Mutations in an antibody Fv modelled against a bacterial HIT domain-containing protein

The site on this bacterial HIT domain-containing protein posed a mixed chemical problem. A short helix ran into a glycine-rich loop, offering exposed backbone and small nonpolar surfaces, while a nearby acidic stretch lay beside an arginine. A binder had to accommodate both kinds of surface. All structures and binding effects described here were model predictions, and none was an experimental finding.

Target sequence: MSDDCVFCTIAAGGLPADLVHEDDLFMAFRPLENLADVHALVIPRAHVSSIADVASLNDATRARMPVFIAAVASRLGLDAGGYRVVTNHGPDARQSVFHLHWHVLGGQALSESM

Starting Fv: VH: EVQLQQSGAELVRPGASVKLSCTASGFTISSSDMHWVKQRPEQGLEWIGRIYLKYDVLEYDPSFQGKATITADTSSNTAYLELSSLTSEDTAVYYCTRGSVKRPRAMDYWGQGTSVTVSS VL: DIQMTQSPASLSASVGETVTITCRASGNIIKYLAWYQQKQGKSPQLLVYNTNNLEDGVPSRFSGSGSGTQYSLKINSLQPEDFGSYYCQHGRANTPSTFGGGTKLEVK

Predicted structure:
Amino acid sequence: MSDDCVFCTIAAGGLPADLVHEDDLFMAFRPLENLADVHALVIPRAHVSSIADVASLNDATRARMPVFIAAVASRLGLDAGGYRVVTNHGPDARQSVFHLHWHVLGGQALSESM
Amino acid sequence: EVQLQQSGAELVRPGASVKLSCTASGFTISSSDMHWVKQRPEQGLEWIGRIYLKYDVLEYDPSFQGKATITADTSSNTAYLELSSLTSEDTAVYYCTRGSVKRPRAMDYWGQGTSVTVSS
Amino acid sequence: DIQMTQSPASLSASVGETVTITCRASGNIIKYLAWYQQKQGKSPQLLVYNTNNLEDGVPSRFSGSGSGTQYSLKINSLQPEDFGSYYCQHGRANTPSTFGGGTKLEVK
Repeated sequence: MSDDCVFCTIAAGGLPADLVHEDDLFMAFRPLENLADVHALVIPRAHVSSIADVASLNDATRARMPVFIAAVASRLGLDAGGYRVVTNHGPDARQSVFHLHWHVLGGQALSESM
Repeated sequence: EVQLQQSGAELVRPGASVKLSCTASGFTISSSDMHWVKQRPEQGLEWIGRIYLKYDVLEYDPSFQGKATITADTSSNTAYLELSSLTSEDTAVYYCTRGSVKRPRAMDYWGQGTSVTVSS
Repeated sequence: DIQMTQSPASLSASVGETVTITCRASGNIIKYLAWYQQKQGKSPQLLVYNTNNLEDGVPSRFSGSGSGTQYSLKINSLQPEDFGSYYCQHGRANTPSTFGGGTKLEVK
């Protein structure tokens, strides 16, 4: 947990978020600014800066992360139409928050550009 | 060393207002989630509300809307609780507390409490 | 809002006994439950956070457990300094923090 991290503060209950789903290891919430008609962010509660640092997470967190992401997409009604899952590392990917987060995007046809 | 030092006991009349203070040392209030809790004599704990200046958060329990006003002063590293239109139901000890990301959704440090007595 | 029902409200026990205090939430709090000890004339002190994590300096005879809506605090082999009041508190996201009604643990 990091006192300087906005996502750690959301997970700790200090800053409210538009909650989609949560359990003991993960939290999903809607961003302030949507990139698609349906958009959620998924974070581990444990602080790691990006996917490049996932080796520092415990086994349970790593194993459950993709399962939780799929559950969030299902809660958002995206199973039939499909969705895209994206995470960014570093300045070329324009990472702006240095706490691992996954974008779940759908509810519309998405650009073929990646 | 983290400490929360609260202002002294208050004896006040019904209808008056009182402003309690809570001065922090060992950390900065402006970047901390600061809470207030009420405890009436021989009663349990009641959450009043909180202020988190860094994120511009000010939040109250609905039962304290209009009764309590929470503010903070960065220059003095002090949080405040003002109670208005005092009645005998406001007689209690009032605690300031700190939340932190290290103890998620819990209050890790408590002030010593300020006793407020509302007496006709 | 989530309500916390704490039981028992009072409990008499002797030094050396083992006691359990329970706390029931009106909704799932996903293990975000804290326990506080308050000795007579003192402010509350954090004992346990996230159901079962002991705060620094808390003796290992204290333990917390639970999930969903049901939680407990167990004190093995009571010591004289353990008598006082105990409160549970939930801290789920987007819900105001609330406390249980408390348990007064008195010497028998």

Numbering is sequential along each chain. Binder residues carry VH or VL, and unprefixed residues belong to the target. In the starting model, VH R105 hydrogen-bonded to the backbone of A11 and A12, and both it and VL R92 formed salt bridges with E22. VH R50 hydrogen-bonded to the G14 backbone, VH Y55 to T9, and VL Y32 to R45. Each candidate was made from, and compared with, the best design so far, termed the template.

In silico, the affinity of VH R105F + VL I30Y improved over the starting design. The CDR-H3 arginine had bridged to E22 but also lay near the like charge of R45. Phenylalanine gave up those polar interactions and packed on G13, while the CDR-L1 tyrosine covered E22 and D23 as isoleucine had. The pose shifted: VL Y32 gained a hydrogen bond to the A11 backbone, VH P104 reached G14, and VH Y52 loosened from T9 and G14. Relief of charge repulsion may have helped, but neither mutation was isolated. Both entered the template.

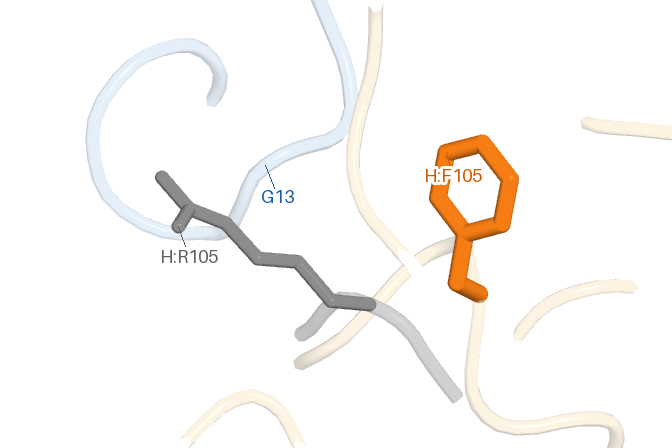
VH R105F near G13, with the old binder laid onto the new pose; close-ups show old side chains in gray, new ones in orange and target residues in blue. Throughout, dashed lines are the polar contacts of just the one model drawn; the description keeps to bonds found in a majority of the models.

VH V57T + F105H amounted to a large downgrade in predicted binding. VH V57 had only grazed L15 and P16, and VH F105 had rested on G13. Both replacements were more polar, possibly a poor match for those surfaces, but no reliable pose emerged to show this. The template was retained.

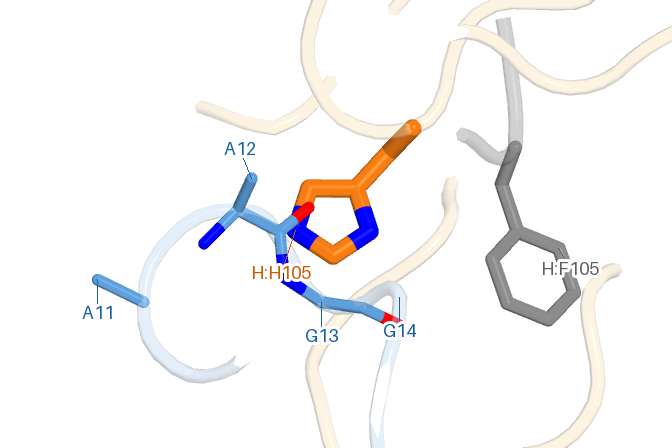
VH F105H beside A11, A12, G13 and G14, with the variant laid onto the template's pose.

Compared with the template, the binder carrying VH Y52F + V57L + VL K31L showed a gain in predicted affinity. In CDR-H2, the longer VH L57 packed on L15 and P16, while VH F52 remained as marginal to T9 and G14 as tyrosine had been. VL L31 packed against D24, which lysine had scarcely reached. Closer packing at these two spots was a plausible cause, and all three mutations were carried forward.

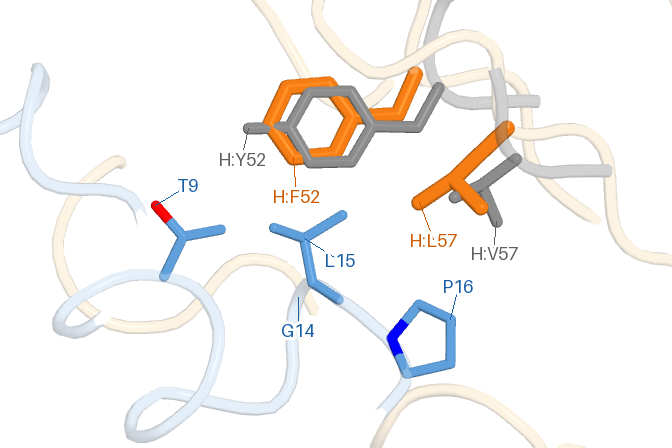
VH V57L and Y52F with T9, G14, L15 and P16.

The computed affinity of VH F105W + VL L31D + Y32E fell far below the template's, and its pose was uncertain. VL Y32 had covered A11 through G13 and hydrogen-bonded to the A11 backbone and R45, a combination that glutamate was unlikely to reproduce. Aspartate near D24 and a bulkier ring over G13 were further possible liabilities.

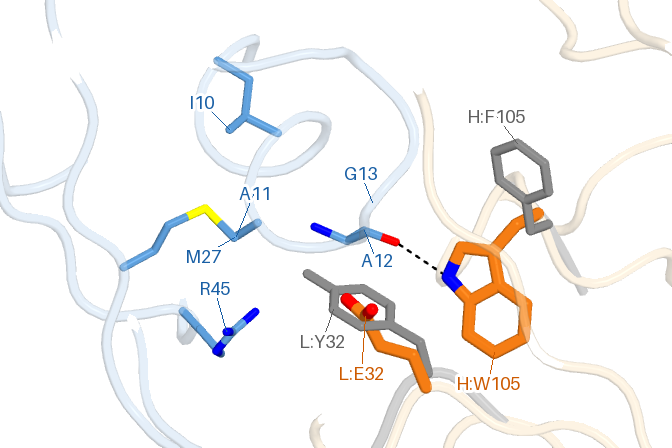
VL Y32E and VH F105W with I10, A11, A12, G13, M27 and R45.

VL L31E + Y32W was a major setback for modelled binding. Tryptophan preserved an aromatic ring but lacked the tyrosine hydroxyl, and glutamate put a negative charge where leucine had met D24. Without a dependable pose, either explanation remained tentative.

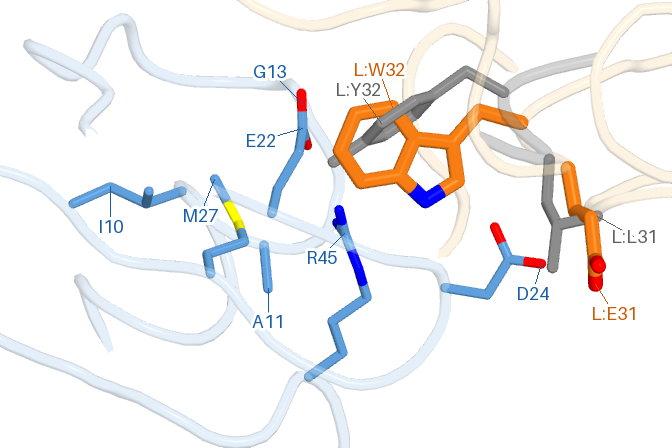
VL Y32W and L31E near I10, A11, G13, E22, D24, M27 and R45, with the variant laid onto the template's pose.

Relative to the template, VL Y30I + L31K showed a large loss of predicted affinity. It restored the starting residues at the positions covering E22, D23 and D24, yet could not be placed with confidence. Those residues may have suited the original pose better than the shifted one.

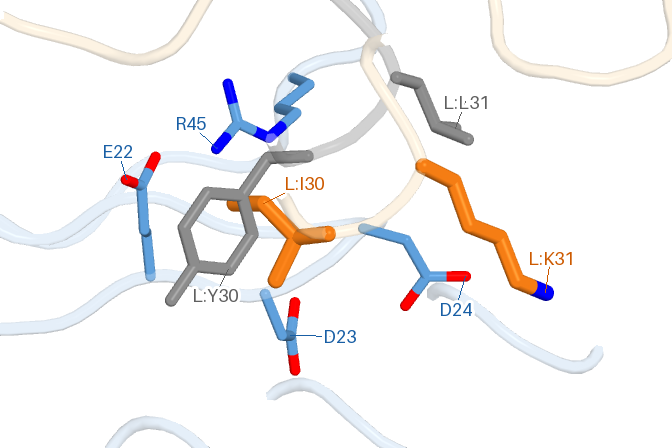
VL Y30I and L31K with E22, D23, D24 and R45.

In silico, the affinity of VH R103V + P104T + VL A93Y declined sharply. The short valine largely withdrew from A12, where arginine had packed. Threonine added a hydrogen bond to the G14 backbone but lost proline's contact with A12. VL Y93 kept alanine's backbone hydrogen bond to G13 and its packing on L15 and P16, while VL N94 left P16. Poorer coverage of A12 may have contributed, although these modest changes did not fully explain so large a drop.

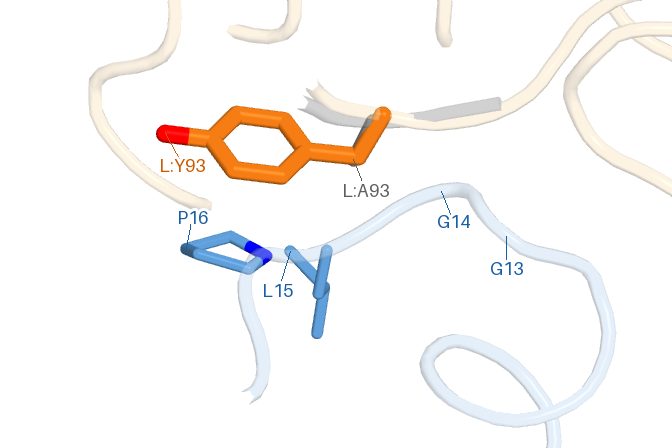
VL A93Y with G13, G14, L15 and P16.

VL A93M alone was a severe downgrade in predicted binding and yielded no trustworthy pose. This CDR-L3 alanine lay against L15 and P16, close enough to the target for a backbone-to-backbone hydrogen bond with G13. A larger side chain probably fitted poorly there, consistent with the preceding tyrosine variant.

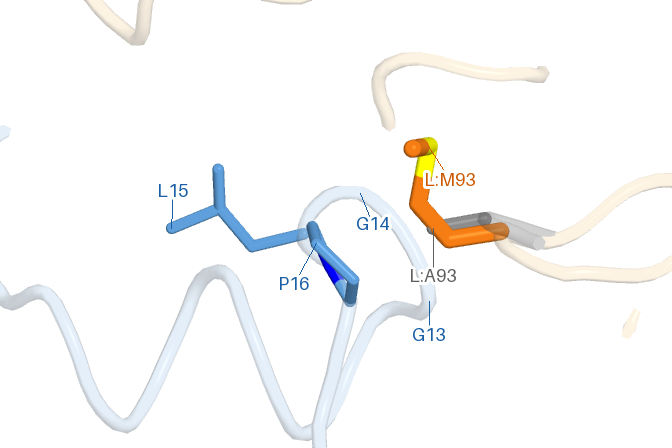
VL A93M with G13, G14, L15 and P16.

Against the template, the binder with VL Y30I + L31K + T95Y lost much of its computed affinity, and its placement was unresolved. VL T95 had made no stable target contact. Tyrosine there did not rescue the paired CDR-L1 reversions, and its own effect could not be judged.

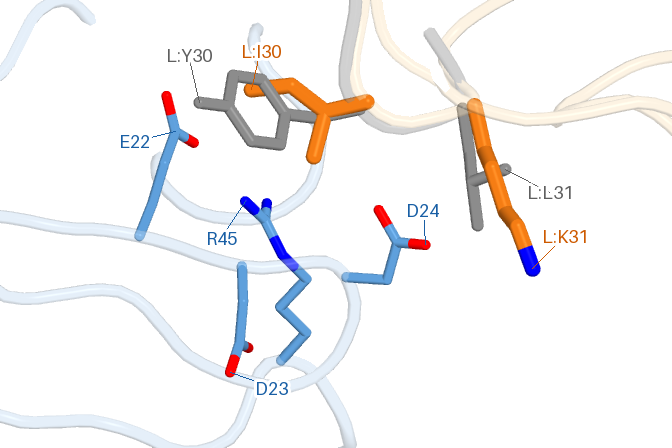
VL Y30I and L31K near E22, D23, D24 and R45, with the variant laid onto the template's pose.

The modelled affinity of VL Y30I + R92F dropped steeply. VL R92 had formed a salt bridge with E22, despite lying near R45. Phenylalanine could not supply that bridge, and the neighbouring ring of VL Y30 was removed at the same time. No settled pose was obtained, and the two effects were inseparable.

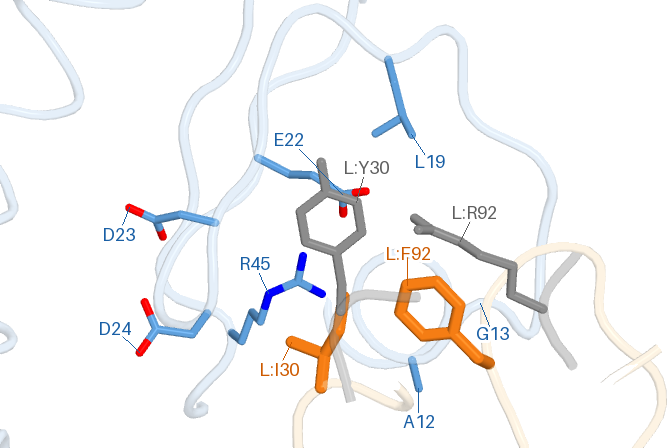
VL Y30I and R92F with A12, G13, L19, E22, D23, D24 and R45.

VH F52S + Y55D + P104R represented a large step down in predicted binding, again without a reliable pose. VH Y55 had packed on T9 and L15, and VH P104 on A12 and G14, whereas VH F52 was peripheral. Placing charges against these largely nonpolar surfaces was a likely cost.

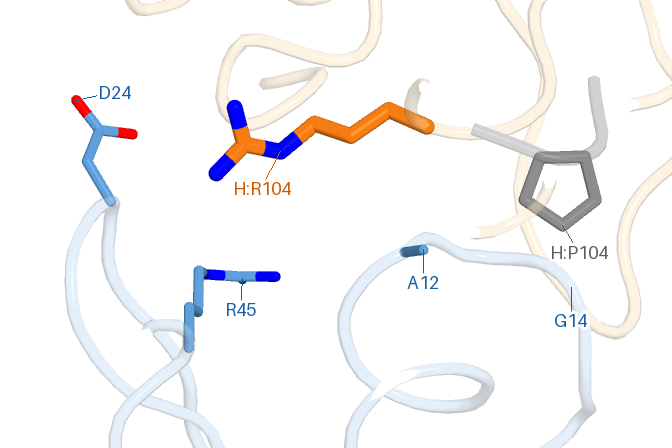
VH P104R near A12, G14, D24 and R45, with the variant laid onto the template's pose.

In comparison with the template, VH R103Y showed a gain in computed affinity. Tyrosine packed on A12 as arginine had, and VL N94 lost contact with P16, so the contacts alone did not explain the gain. A large, uncharged ring may have covered the alanine better than either a flexible cation or the short valine tried earlier. The mutation joined the template.

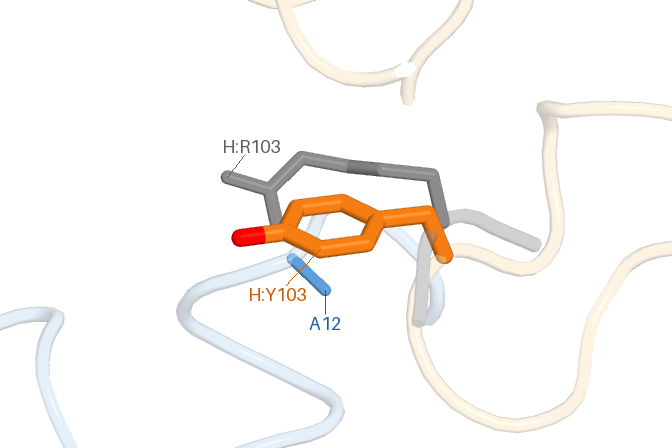
VH R103Y with A12.

In silico, the affinity of VH F52L + Y55F + L57M declined relative to the new template. VH L52 remained marginal, VH F55 still packed on L15, and VH M57 still covered L15 and P16. VL N94 regained P16. These nearly unchanged contacts offered no clear reason for the decline.

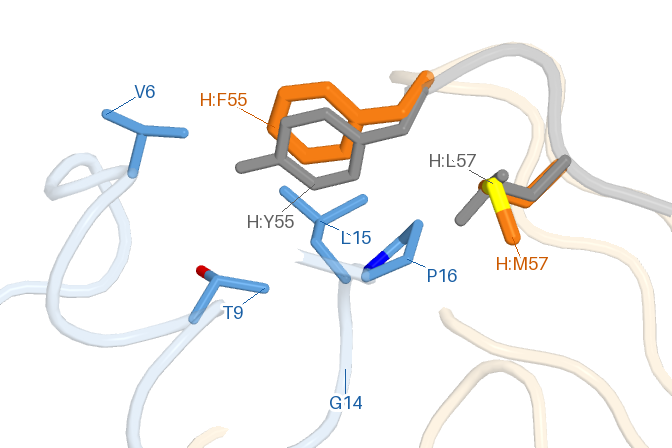
VH L57M and Y55F with V6, T9, G14, L15 and P16.

VL Y30N was a downgrade in modelled binding. Asparagine formed a hydrogen bond with E22 but no longer covered D23. Nearby, VL L31 lost its packing on D24, VL Y32 on A11 and VL R92 on G13, although VL N94 returned to P16. The tyrosine ring apparently supported a wider patch than the new hydrogen bond could compensate for.

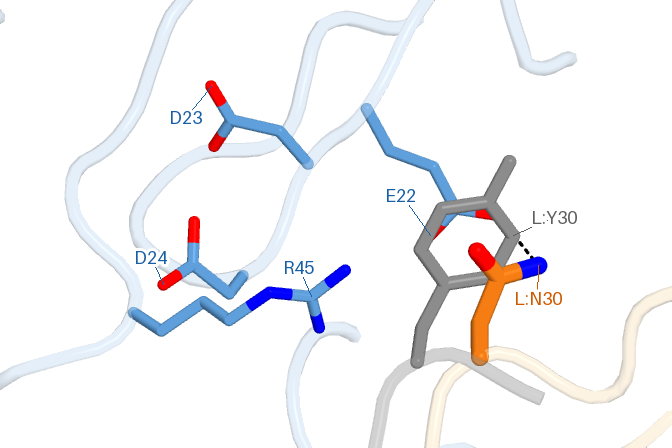
VL Y30N with E22, D23, D24 and R45.

Compared with the template, VH Y55E + VL Y30V + R92N showed a large loss of predicted affinity and no well-defined pose. It removed the rings over L15 and E22–D23, together with the arginine that bridged to E22 and packed on G13. Any of these losses could have contributed.

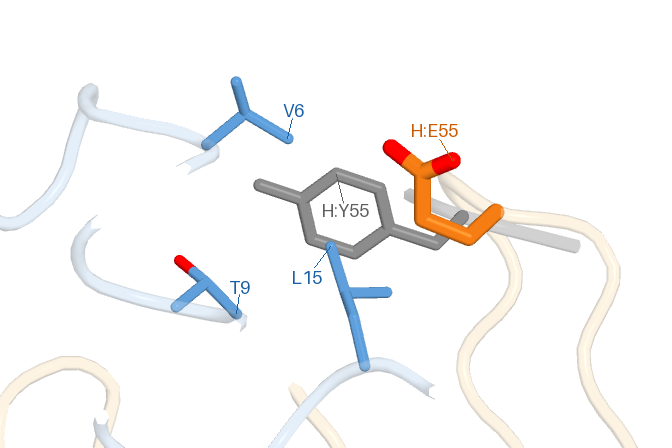
VH Y55E near V6, T9 and L15, with the variant laid onto the template's pose.

The best design overall carried VH Y52F + V57L + R103Y + R105F and VL I30Y + K31L. Its predicted binding was far better than that of the starting Fv, and its interface was modelled with confidence.

Final Fv: VH: EVQLQQSGAELVRPGASVKLSCTASGFTISSSDMHWVKQRPEQGLEWIGRIFLKYDLLEYDPSFQGKATITADTSSNTAYLELSSLTSEDTAVYYCTRGSVKYPFAMDYWGQGTSVTVSS VL: DIQMTQSPASLSASVGETVTITCRASGNIYLYLAWYQQKQGKSPQLLVYNTNNLEDGVPSRFSGSGSGTQYSLKINSLQPEDFGSYYCQHGRANTPSTFGGGTKLEVK

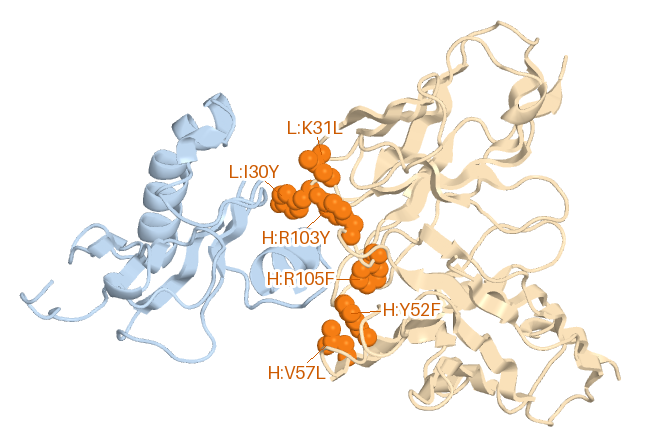
The final complex, with the target in pale blue, the binder in pale orange and side chains that differ from the start as orange spheres.

The predictions favored close, mostly uncharged coverage of A11 through P16, with aromatic VH Y103 on A12, VH P104 on G14, VH Y55 and L57 on L15, and a small VL A93 against L15 and P16. VH F105 accompanied an improvement but held no steady contact in the final model, where VH V101 packed on D3. Hydrogen bonds anchored VH R50, VL Y32 and VL A93 to the target backbone, and VL Y32 also engaged R45. At the acidic stretch, the models favored packing by VL Y30 and L31 alongside a salt bridge from VL R92 to E22. Single mutations gave the clearest support for tyrosine at VH 103 and VL 30, and for avoiding bulk at VL 93. Evidence from combined mutations also argued, less firmly, against acidic residues at VH 55 or VL 31, and against replacing VL Y32 or R92.